# Shaping a minibinder against a Kingella denitrificans lipoprotein

The target is a lipoprotein from Kingella denitrificans, or possibly one domain of it: MKKIHLSAIIAALVLSACSAPNPASGVSGGRSGYTLAQQHWSDVTKIRAEARRIGAKVRDGQMTKVQAAQHLNRFRLRTSGSNIVDDSVYEIYLQAMVDSQRGTITAAQSKAMIEHALRGWQQRWPHLNNKPNNPAFTNWLLEFMGMQPLQ

The starting design is a 67-residue minibinder: MKFFFDFEDFDYENFDFEDADFDYDEYREALQRLYSLGLDEEAFIEYYEQIRAKFGAAHYAYLLNLQ

Predicted structure:
């Protein structure tokens, strides 16, 4: 526990994005009349690849967790755009990266914060009236955490 | 501590978003401005923590108390 409080698990949050499985098996929400954007799963794949790339730089000491979060924000916005779901989830992700880098929360607390926010969005998603059609950052983070995607 | 969400100072279940002068749109706009400034890491963290101190636990309560 002492050795895993920051470097190993926090690195796993950023760096395990590099190890996340490939969920681009073509799952869509076409059953209920709601449809993810045509490019949605391709955008998730791009975010996964970039998160893996910058995660390697964090592991190698070439980039800090906060620098990686800043880069990932610019990348996700260019790749899949802004929406209320991804923007809210990124805010929690950023907070977790800042606090874990400063050592004010443990890696377990960081993971719990992110997981809690993601579960909240999973519960709200079926009832969201104006669902964004491309919540690609959130779906990348859900797969990274081993959780079911929004669809 | 203002930089870290203080669990003992915050009551998720009893927080009244509308009673606390919390304006989530203002918070989000402040973050968007911060993102656009292109700050180096140290300056970014400093201003990010100032934003968090201004809006405190209300941001967390809103996001965690999603309905």
């Amino acid at each position: 526990m002492k050795k895993i409080h920051l470097s190993a698990i926090i690195a796993a949050l950023v760096l395990s994005a590099c190890s996340a499985p490939n969920p681009a098996s073509g799952v869509s929400g076409g059953r209920s009349g709601y449809t993810l954007a045509q490019q949605h799963w391709s955008d998730v794949t791009k975010i996964r690849a970039e998160a893996r790339r910058i995660g390697a730089k964090v592991r190698d000491g070439q980039m800090t967790k906060v620098q990686a979060a800043q880069h990932l924000n610019r990348f996700r916005l260019r790749t899949s755009g802004s929406n209320i779901v991804d923007d809210s989830v990124y805010e929690i992700y950023l907070q977790a990266m800042v606090d874990s880098q400063r050592g004010t929360i443990t890696a377990a607390q960081s993971k719990a914060m992110i997981e809690h926010a993601l579960r909240g969005w999973q519960q709200r998603w079926p009832h969201l009236n104006n669902k964004p059609n491309n919540p690609a950052f959130t779906n990348w983070l859900l797969e990274f955490m081993g959780m079911q995607p929004l669809q | 501590m203002k930089f870290f969400f203080d669990f003992e100072d915050f009551d998720y279940e009893n927080f009244d978003f509308e009673d606390a002068d919390f304006d989530y749109d203002e918070y989000r706009e402040a973050l968007q401005r911060l993102y656009s400034l292109g700050l180096d890491e140290e300056a970014f963290i400093e201003y990010y923590e100032q934003i968090r101190a201004k809006f405190g636990a209300a941001h967390y309560a809103y996001l965690l108390n999603l309905q």

The site is mostly helical. The binder's second helix lies across the target's V66, L94 and V98, a greasy patch bordered by polar residues such as T64, Q95, D99 and Q101. Its first helix reaches the target's Y90 and E91.

Every structure and outcome here is computed, and nothing has been measured. Each variant makes replacements in the binder and is compared with the working design, the best one so far.

## 1. E49Q

Binder E49, in the second helix, sits near the like-charged D99 of the target. Variant E49Q gives a predicted affinity gain and becomes the working design. Glutamine only brushes the target's V98, D99 and R102, so the benefit probably comes from removing repulsion.

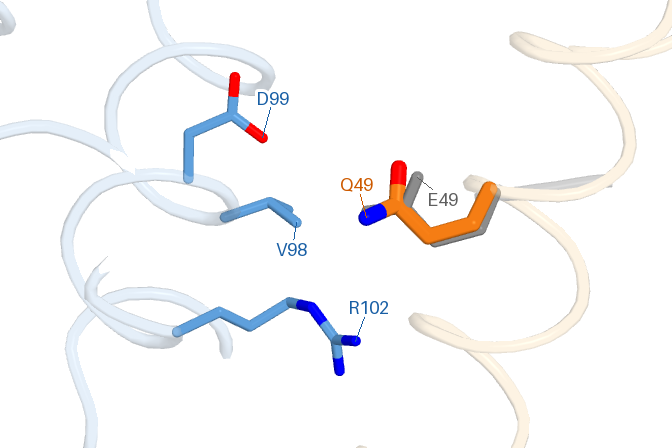
E49Q beside target V98, D99 and R102, with the old side chain gray, the new one orange and target residues blue. The close-ups each come from a single predicted structure, whose polar contacts are dashed; the text counts only contacts that most of the models share.

## 2. E41S+Q49E+H59S

In the second helix, E41 hydrogen-bonds to the target's T64, Q67 and Q101, while Q49 and H59 make glancing contacts. Upon these replacements, the complex is predicted to form less readily. S41 keeps the bonds to target T64 and Q101 but loses V66, and S59 has no steady partner. The restored repulsion between binder E49 and target D99 likely contributes.

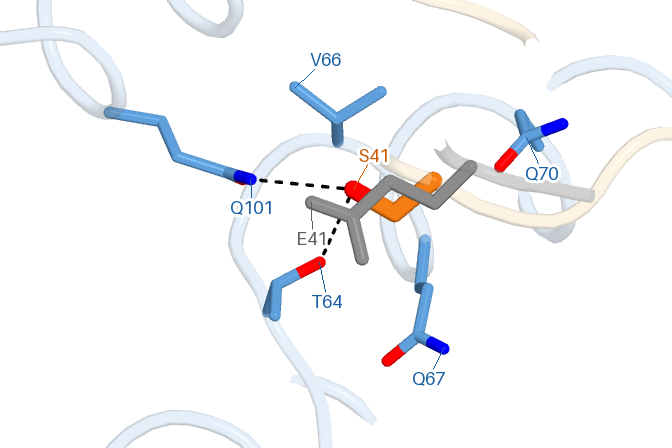
E41S with target T64, V66, Q67, Q70 and Q101.

## 3. F3S+Y48H

Loop residue F3 grazes the target's T104, and Y48, in the second helix, packs against its L94, Q95 and V98. Owing to this pair, the modelled complex weakens sharply, with no reliable binding arrangement. A smaller, more polar ring may suit the greasy patch poorly, though F3S could share the blame.

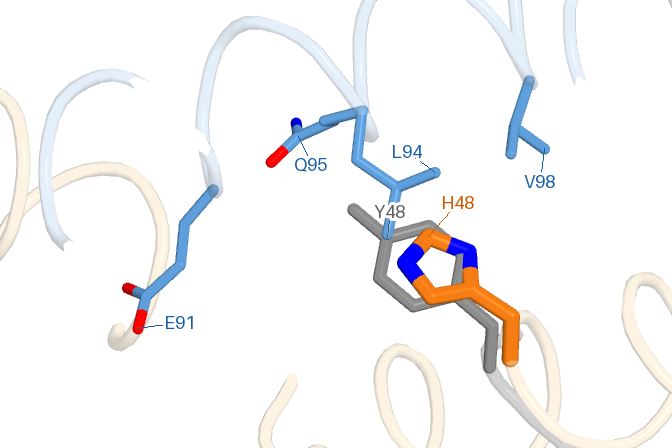
Y48H with target E91, L94, Q95 and V98.

## 4. E41I+Y48N

E41 bonds to the target's T64, Q67 and Q101, and Y48 covers its L94 and V98. The variant shows a large predicted affinity loss and cannot be placed with confidence. Isoleucine has no side-chain hydrogen bonds to offer and asparagine has little nonpolar surface, so either could be responsible.

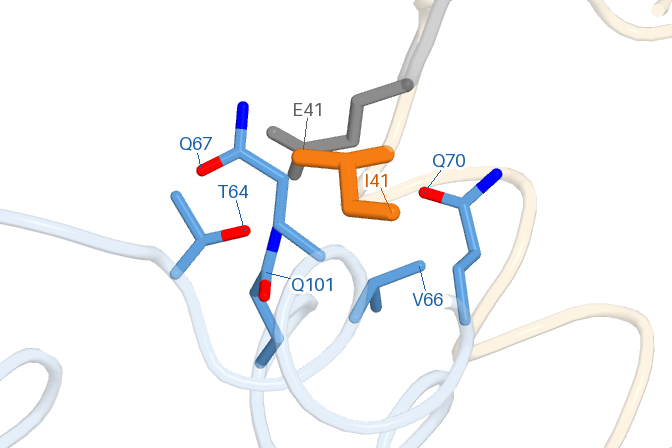
E41I, laid onto the earlier design's pose, with target T64, V66, Q67, Q70 and Q101.

## 5. H59L

H59 makes only slight contact with the target's Q95. Upon H59L, the complex is expected to form less readily. Leucine touches the same residue just as lightly, but the binder shifts: its L31 leaves target E91, and its Y35 leaves target Y90 and L94. The cost seems to arise in the first helix, away from the replacement.

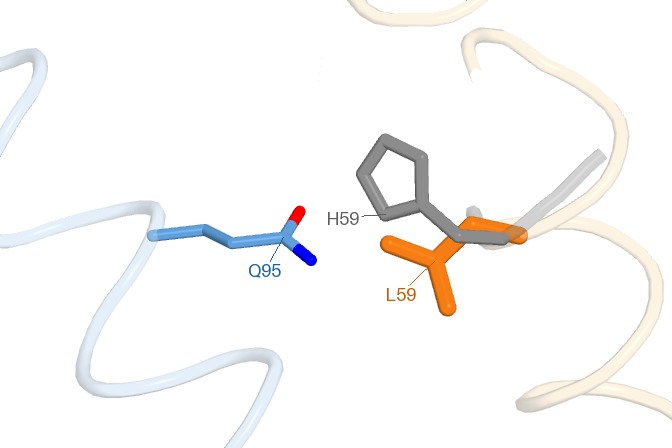
H59L beside target Q95.

## 6. Q49A

Q49 skims the target's V98, D99 and R102. Owing to Q49A, the predicted complex weakens greatly and its placement becomes uncertain. Alanine also avoids the repulsion, so neutrality is evidently not enough. A longer polar side chain may suit this charged rim, but such light contacts do not explain so large a drop.

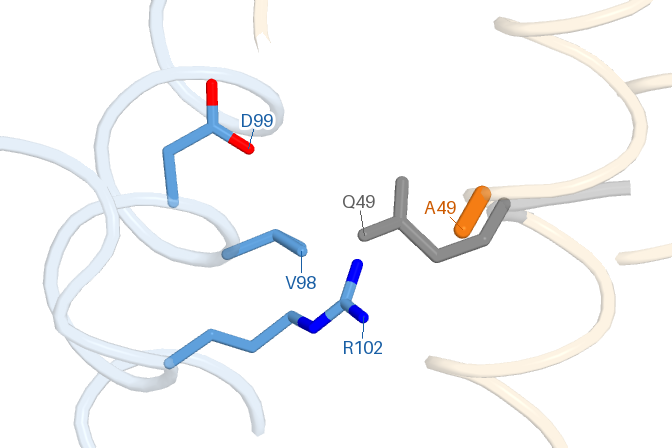
Q49A with target V98, D99 and R102.

## 7. F5N+F7Y+Y35F

In the opening loop, F5 grazes the target's Q95 and F7 rests on its M113. Y35, in the first helix, packs against target Y90 and L94. Predicted affinity is about level, and the working design stays. Both loop contacts fade, while F35 keeps its partners and adds target N73, suggesting that the hydroxyl is dispensable.

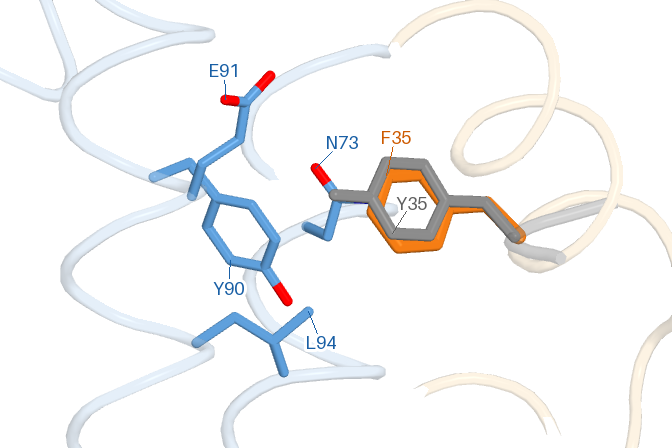
Y35F with target N73, Y90, E91 and L94.

## 8. F3Y+Y12F+I45K

Loop residues F3 and Y12 lie by the target's T104 and H116 respectively, and I45, in the second helix, packs against its V66. Upon these replacements, the complex is predicted to form far less readily, with no dependable pose. A charge against valine is a plausible cause, but the loop changes cannot be excluded.

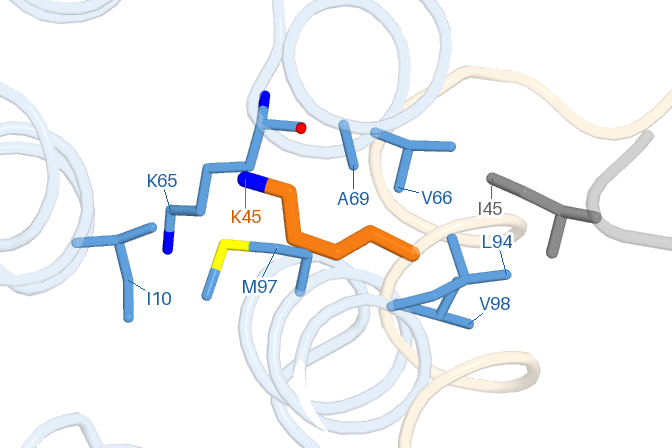
I45K, laid onto the earlier design's pose, with nearby target residues including V66, L94 and V98.

## 9. G38P+Y48F

G38, in the loop between the helices, has no steady target contact, while Y48 lies on the target's L94, Q95 and V98. With this pair, the modelled complex holds about as before, and the working design is unchanged. P38 stays clear of the target and F48 keeps the same partners, so the ring probably matters more than its hydroxyl.

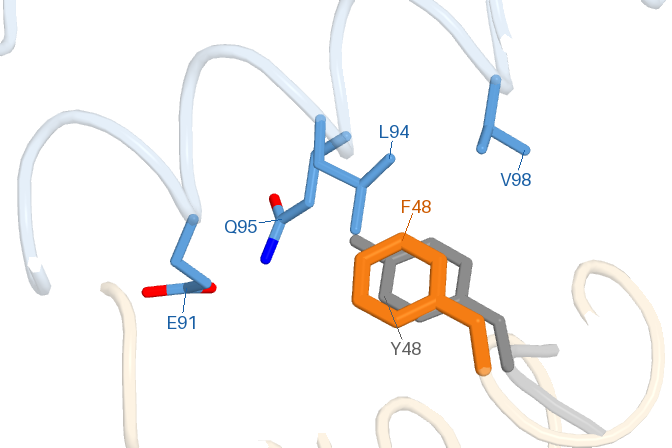
Y48F with target E91, L94, Q95 and V98.

## 10. F3Y+L31Y+R52W

F3 brushes the target's T104, and L31 packs against its E91. R52, in the second helix, leans on target Q95 and forms a salt bridge with D99. The variant suffers a steep predicted affinity loss, leaving no trustworthy pose. Tryptophan cannot make that salt bridge and tyrosine may crowd position 31, but their effects are not separated.

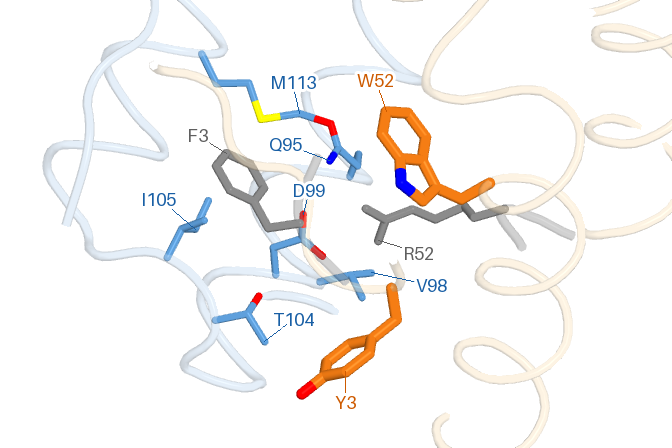
R52W and F3Y with target Q95, V98, D99, T104, I105 and M113.

## 11. F44S+L63P

Both positions belong to the second helix: F44 packs against the target's V66, Q70 and L94, and L63 against its S88, E91 and I92. Upon F44S+L63P, the complex is expected to form much less readily, and no clear arrangement emerges. Serine gives up a large nonpolar surface and proline tends to disrupt helices, so both are suspects.

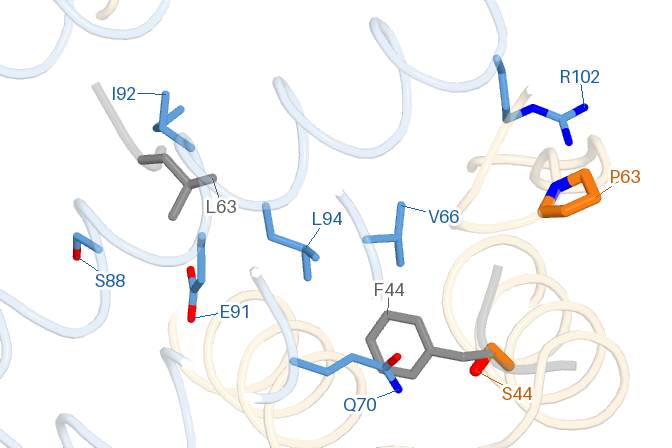
L63P and F44S, laid onto the earlier design's pose, with target residues including V66, Q70, I92 and L94.

## 12. Y12F+Y35Q+Q49L

Y12 rests on the target's H116, Y35 on its Y90 and L94, and Q49 lies near its D99. Owing to these replacements, the predicted complex weakens severely and lacks a convincing pose. Leucine may be ill-suited to the charged rim, as alanine seems to be, although the other two changes confound that reading.

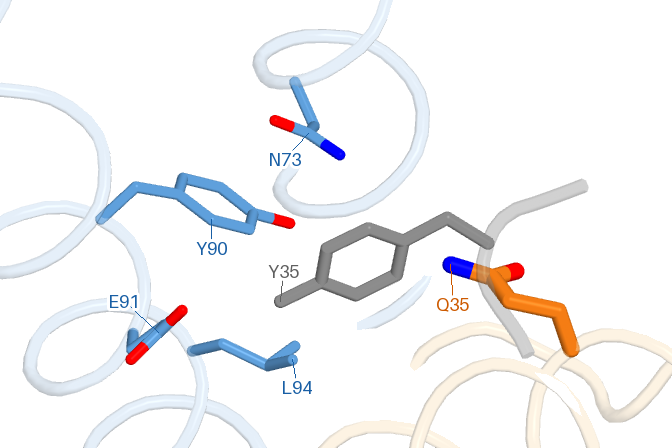
Y35Q, laid onto the earlier design's pose, with target N73, Y90, E91 and L94.

## 13. Y12F+I45Y

Y12 contacts the target's H116, and I45 its V66. The variant brings a large predicted affinity loss and no reliable placement. Tyrosine may be too bulky for position 45. However, Y12F is present in all three variants of this kind so far and could itself be harmful.

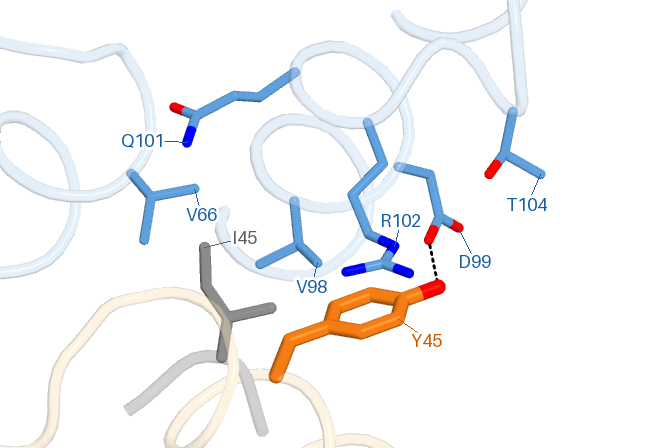
I45Y with target V66, V98, D99, Q101, R102 and T104.

## 14. G38P+Y48F+A57P

Neither G38 nor the second helix's A57 steadily touches the target, while Y48 packs against its L94, Q95 and V98. Upon these replacements, the complex is predicted to form more readily, and all three enter the working design.

F48 keeps its partners, neither proline makes a steady contact, and binder Y35 loses target L94. Comparison with variant 9 points to A57P, at least in this company. The contacts do not explain the gain, though proline might reshape the helix.

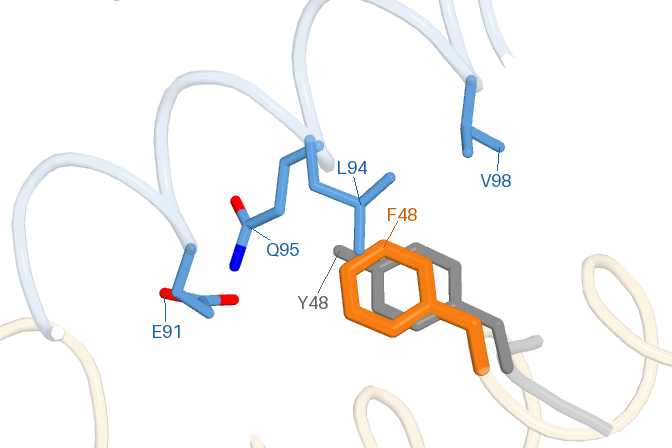
Y48F with target E91, L94, Q95 and V98.

## 15. Y35Q+S36H+Q49A

Y35 now packs only against the target's Y90, its neighbor S36 has no steady partner, and Q49 skims the target's rim. Owing to these replacements, the modelled complex weakens drastically, with no settled pose. Q49A does similar damage alone, so this says little about positions 35 and 36.

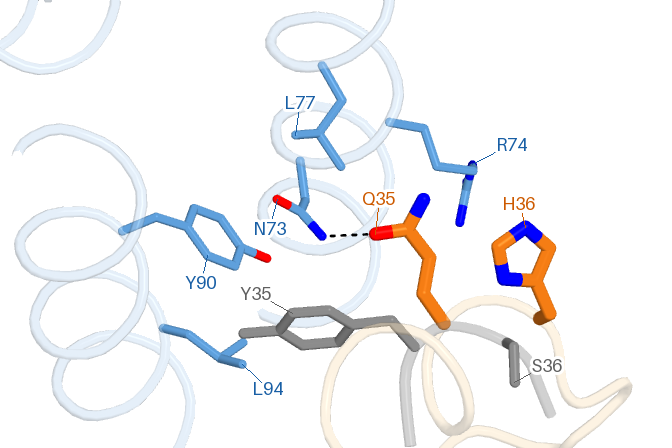
Y35Q and S36H with target N73, R74, L77, Y90 and L94.

## 16. F7Y+Y12S

In the current working design, F7 just reaches the target's H116 and Y12 has no steady contact. The variant yields a predicted affinity gain, and both replacements are carried forward.

S12 makes no steady contact, but binder Y7 and Y60 pack against target M113, and binder E8 hydrogen-bonds to target Q109. The loop may be better seated, though Y7 finds no partner in variant 7 and neither replacement can claim the credit.

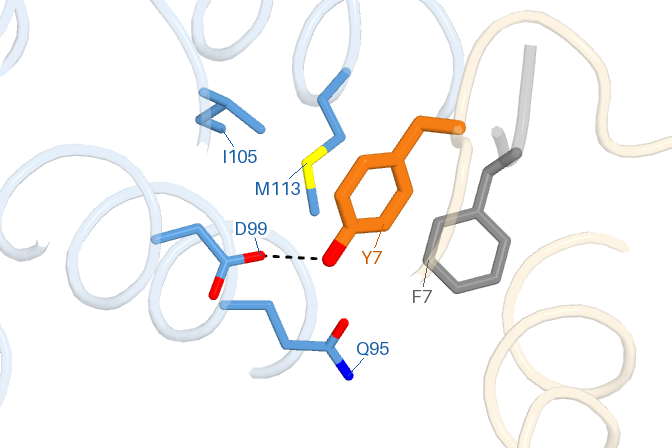
F7Y, with the old binder laid onto the new pose, near target Q95, D99, I105 and M113.

## 17. E41Q

E41 hydrogen-bonds to the target's T64 and Q101 and packs against its V66 and Q67. Upon E41Q, the complex is expected to form far less readily, and its pose becomes unreliable. Glutamine is nearly the same size, so the carboxylate's ability to accept hydrogen bonds may matter. Charge cannot be the whole story, since neutral serine keeps both bonds in variant 2.

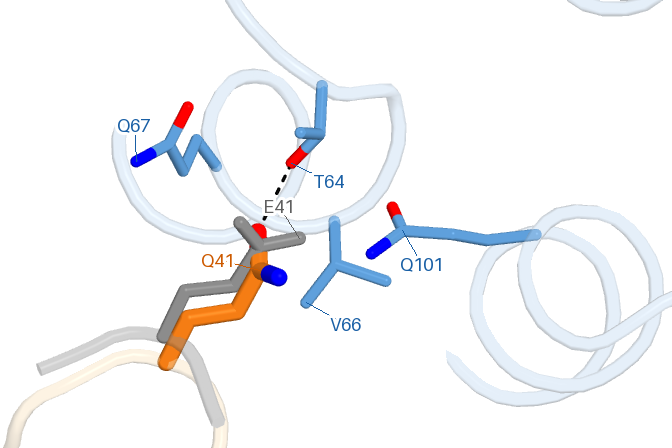
E41Q with target T64, V66, Q67 and Q101.

## 18. Y7F+Y35A

Y7 rests on the target's M113, and Y35 on its Y90. Owing to this pair, the predicted complex strengthens, and the variant becomes the working design.

The binder shifts. A35 packs against target N73 and R74, with a backbone hydrogen bond to R74, while binder F22 and Y24 gain target I84 and N83 respectively. In exchange, F7 has no steady contact, and binder E8, R28 and F48 lose target Q109, D87 and V98 respectively. A small side chain may let the first helix settle closer, although Y35A is not tested alone.

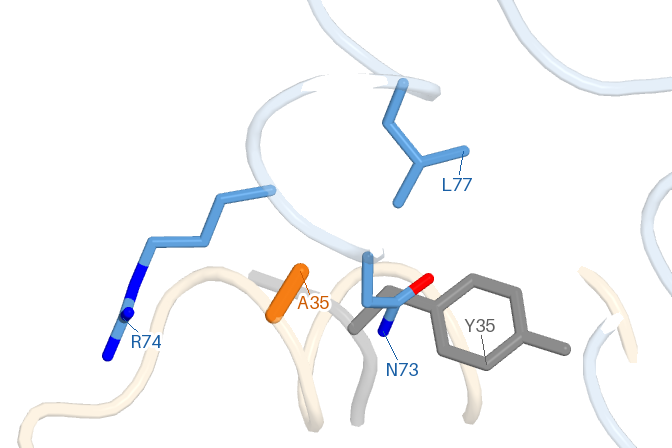
Y35A, with the old binder laid onto the new pose, beside target N73, R74 and L77.

## What this target wants from a binder

The best design overall is variant 18: MKFFFDFEDFDSENFDFEDADFDYDEYREALQRLASLPLDEEAFIEYFQQIRAKFGPAHYAYLLNLQ

It carries Y12S+Y35A+G38P+Y48F+E49Q+A57P. Its interface is modelled with confidence, and it is predicted to bind far better than the start.

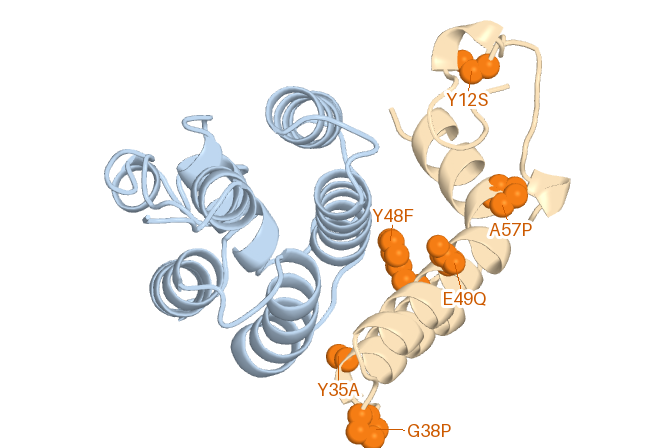
The final complex, with the target pale blue, the binder pale orange and side chains that differ from the start as orange spheres.

The predictions favor a nonpolar core on the binder's second helix: aromatic rings at 44 and 48 and isoleucine at 45, together covering the target's V66, L94 and V98. At the edges, they favor glutamate at 41 for target T64 and Q101, glutamine at 49, and histidine at 59, which finally bonds to target S88 and E91. Binder L63 and L66 extend the packing to target W121 and R124.

On the first helix, the favored pose has a small residue at 35 against target N73 and R74. The binder's tyrosines at 24 and 27 supply both packing and hydrogen bonds around target D87 and E91.

The clearest things to avoid, each tested alone, are an acid or alanine at 49, glutamine at 41 and leucine at 59. The predictions also disfavor polar replacements in the core, extra bulk at 31, 45 or 52, and proline at 63, though that evidence comes only from combined replacements.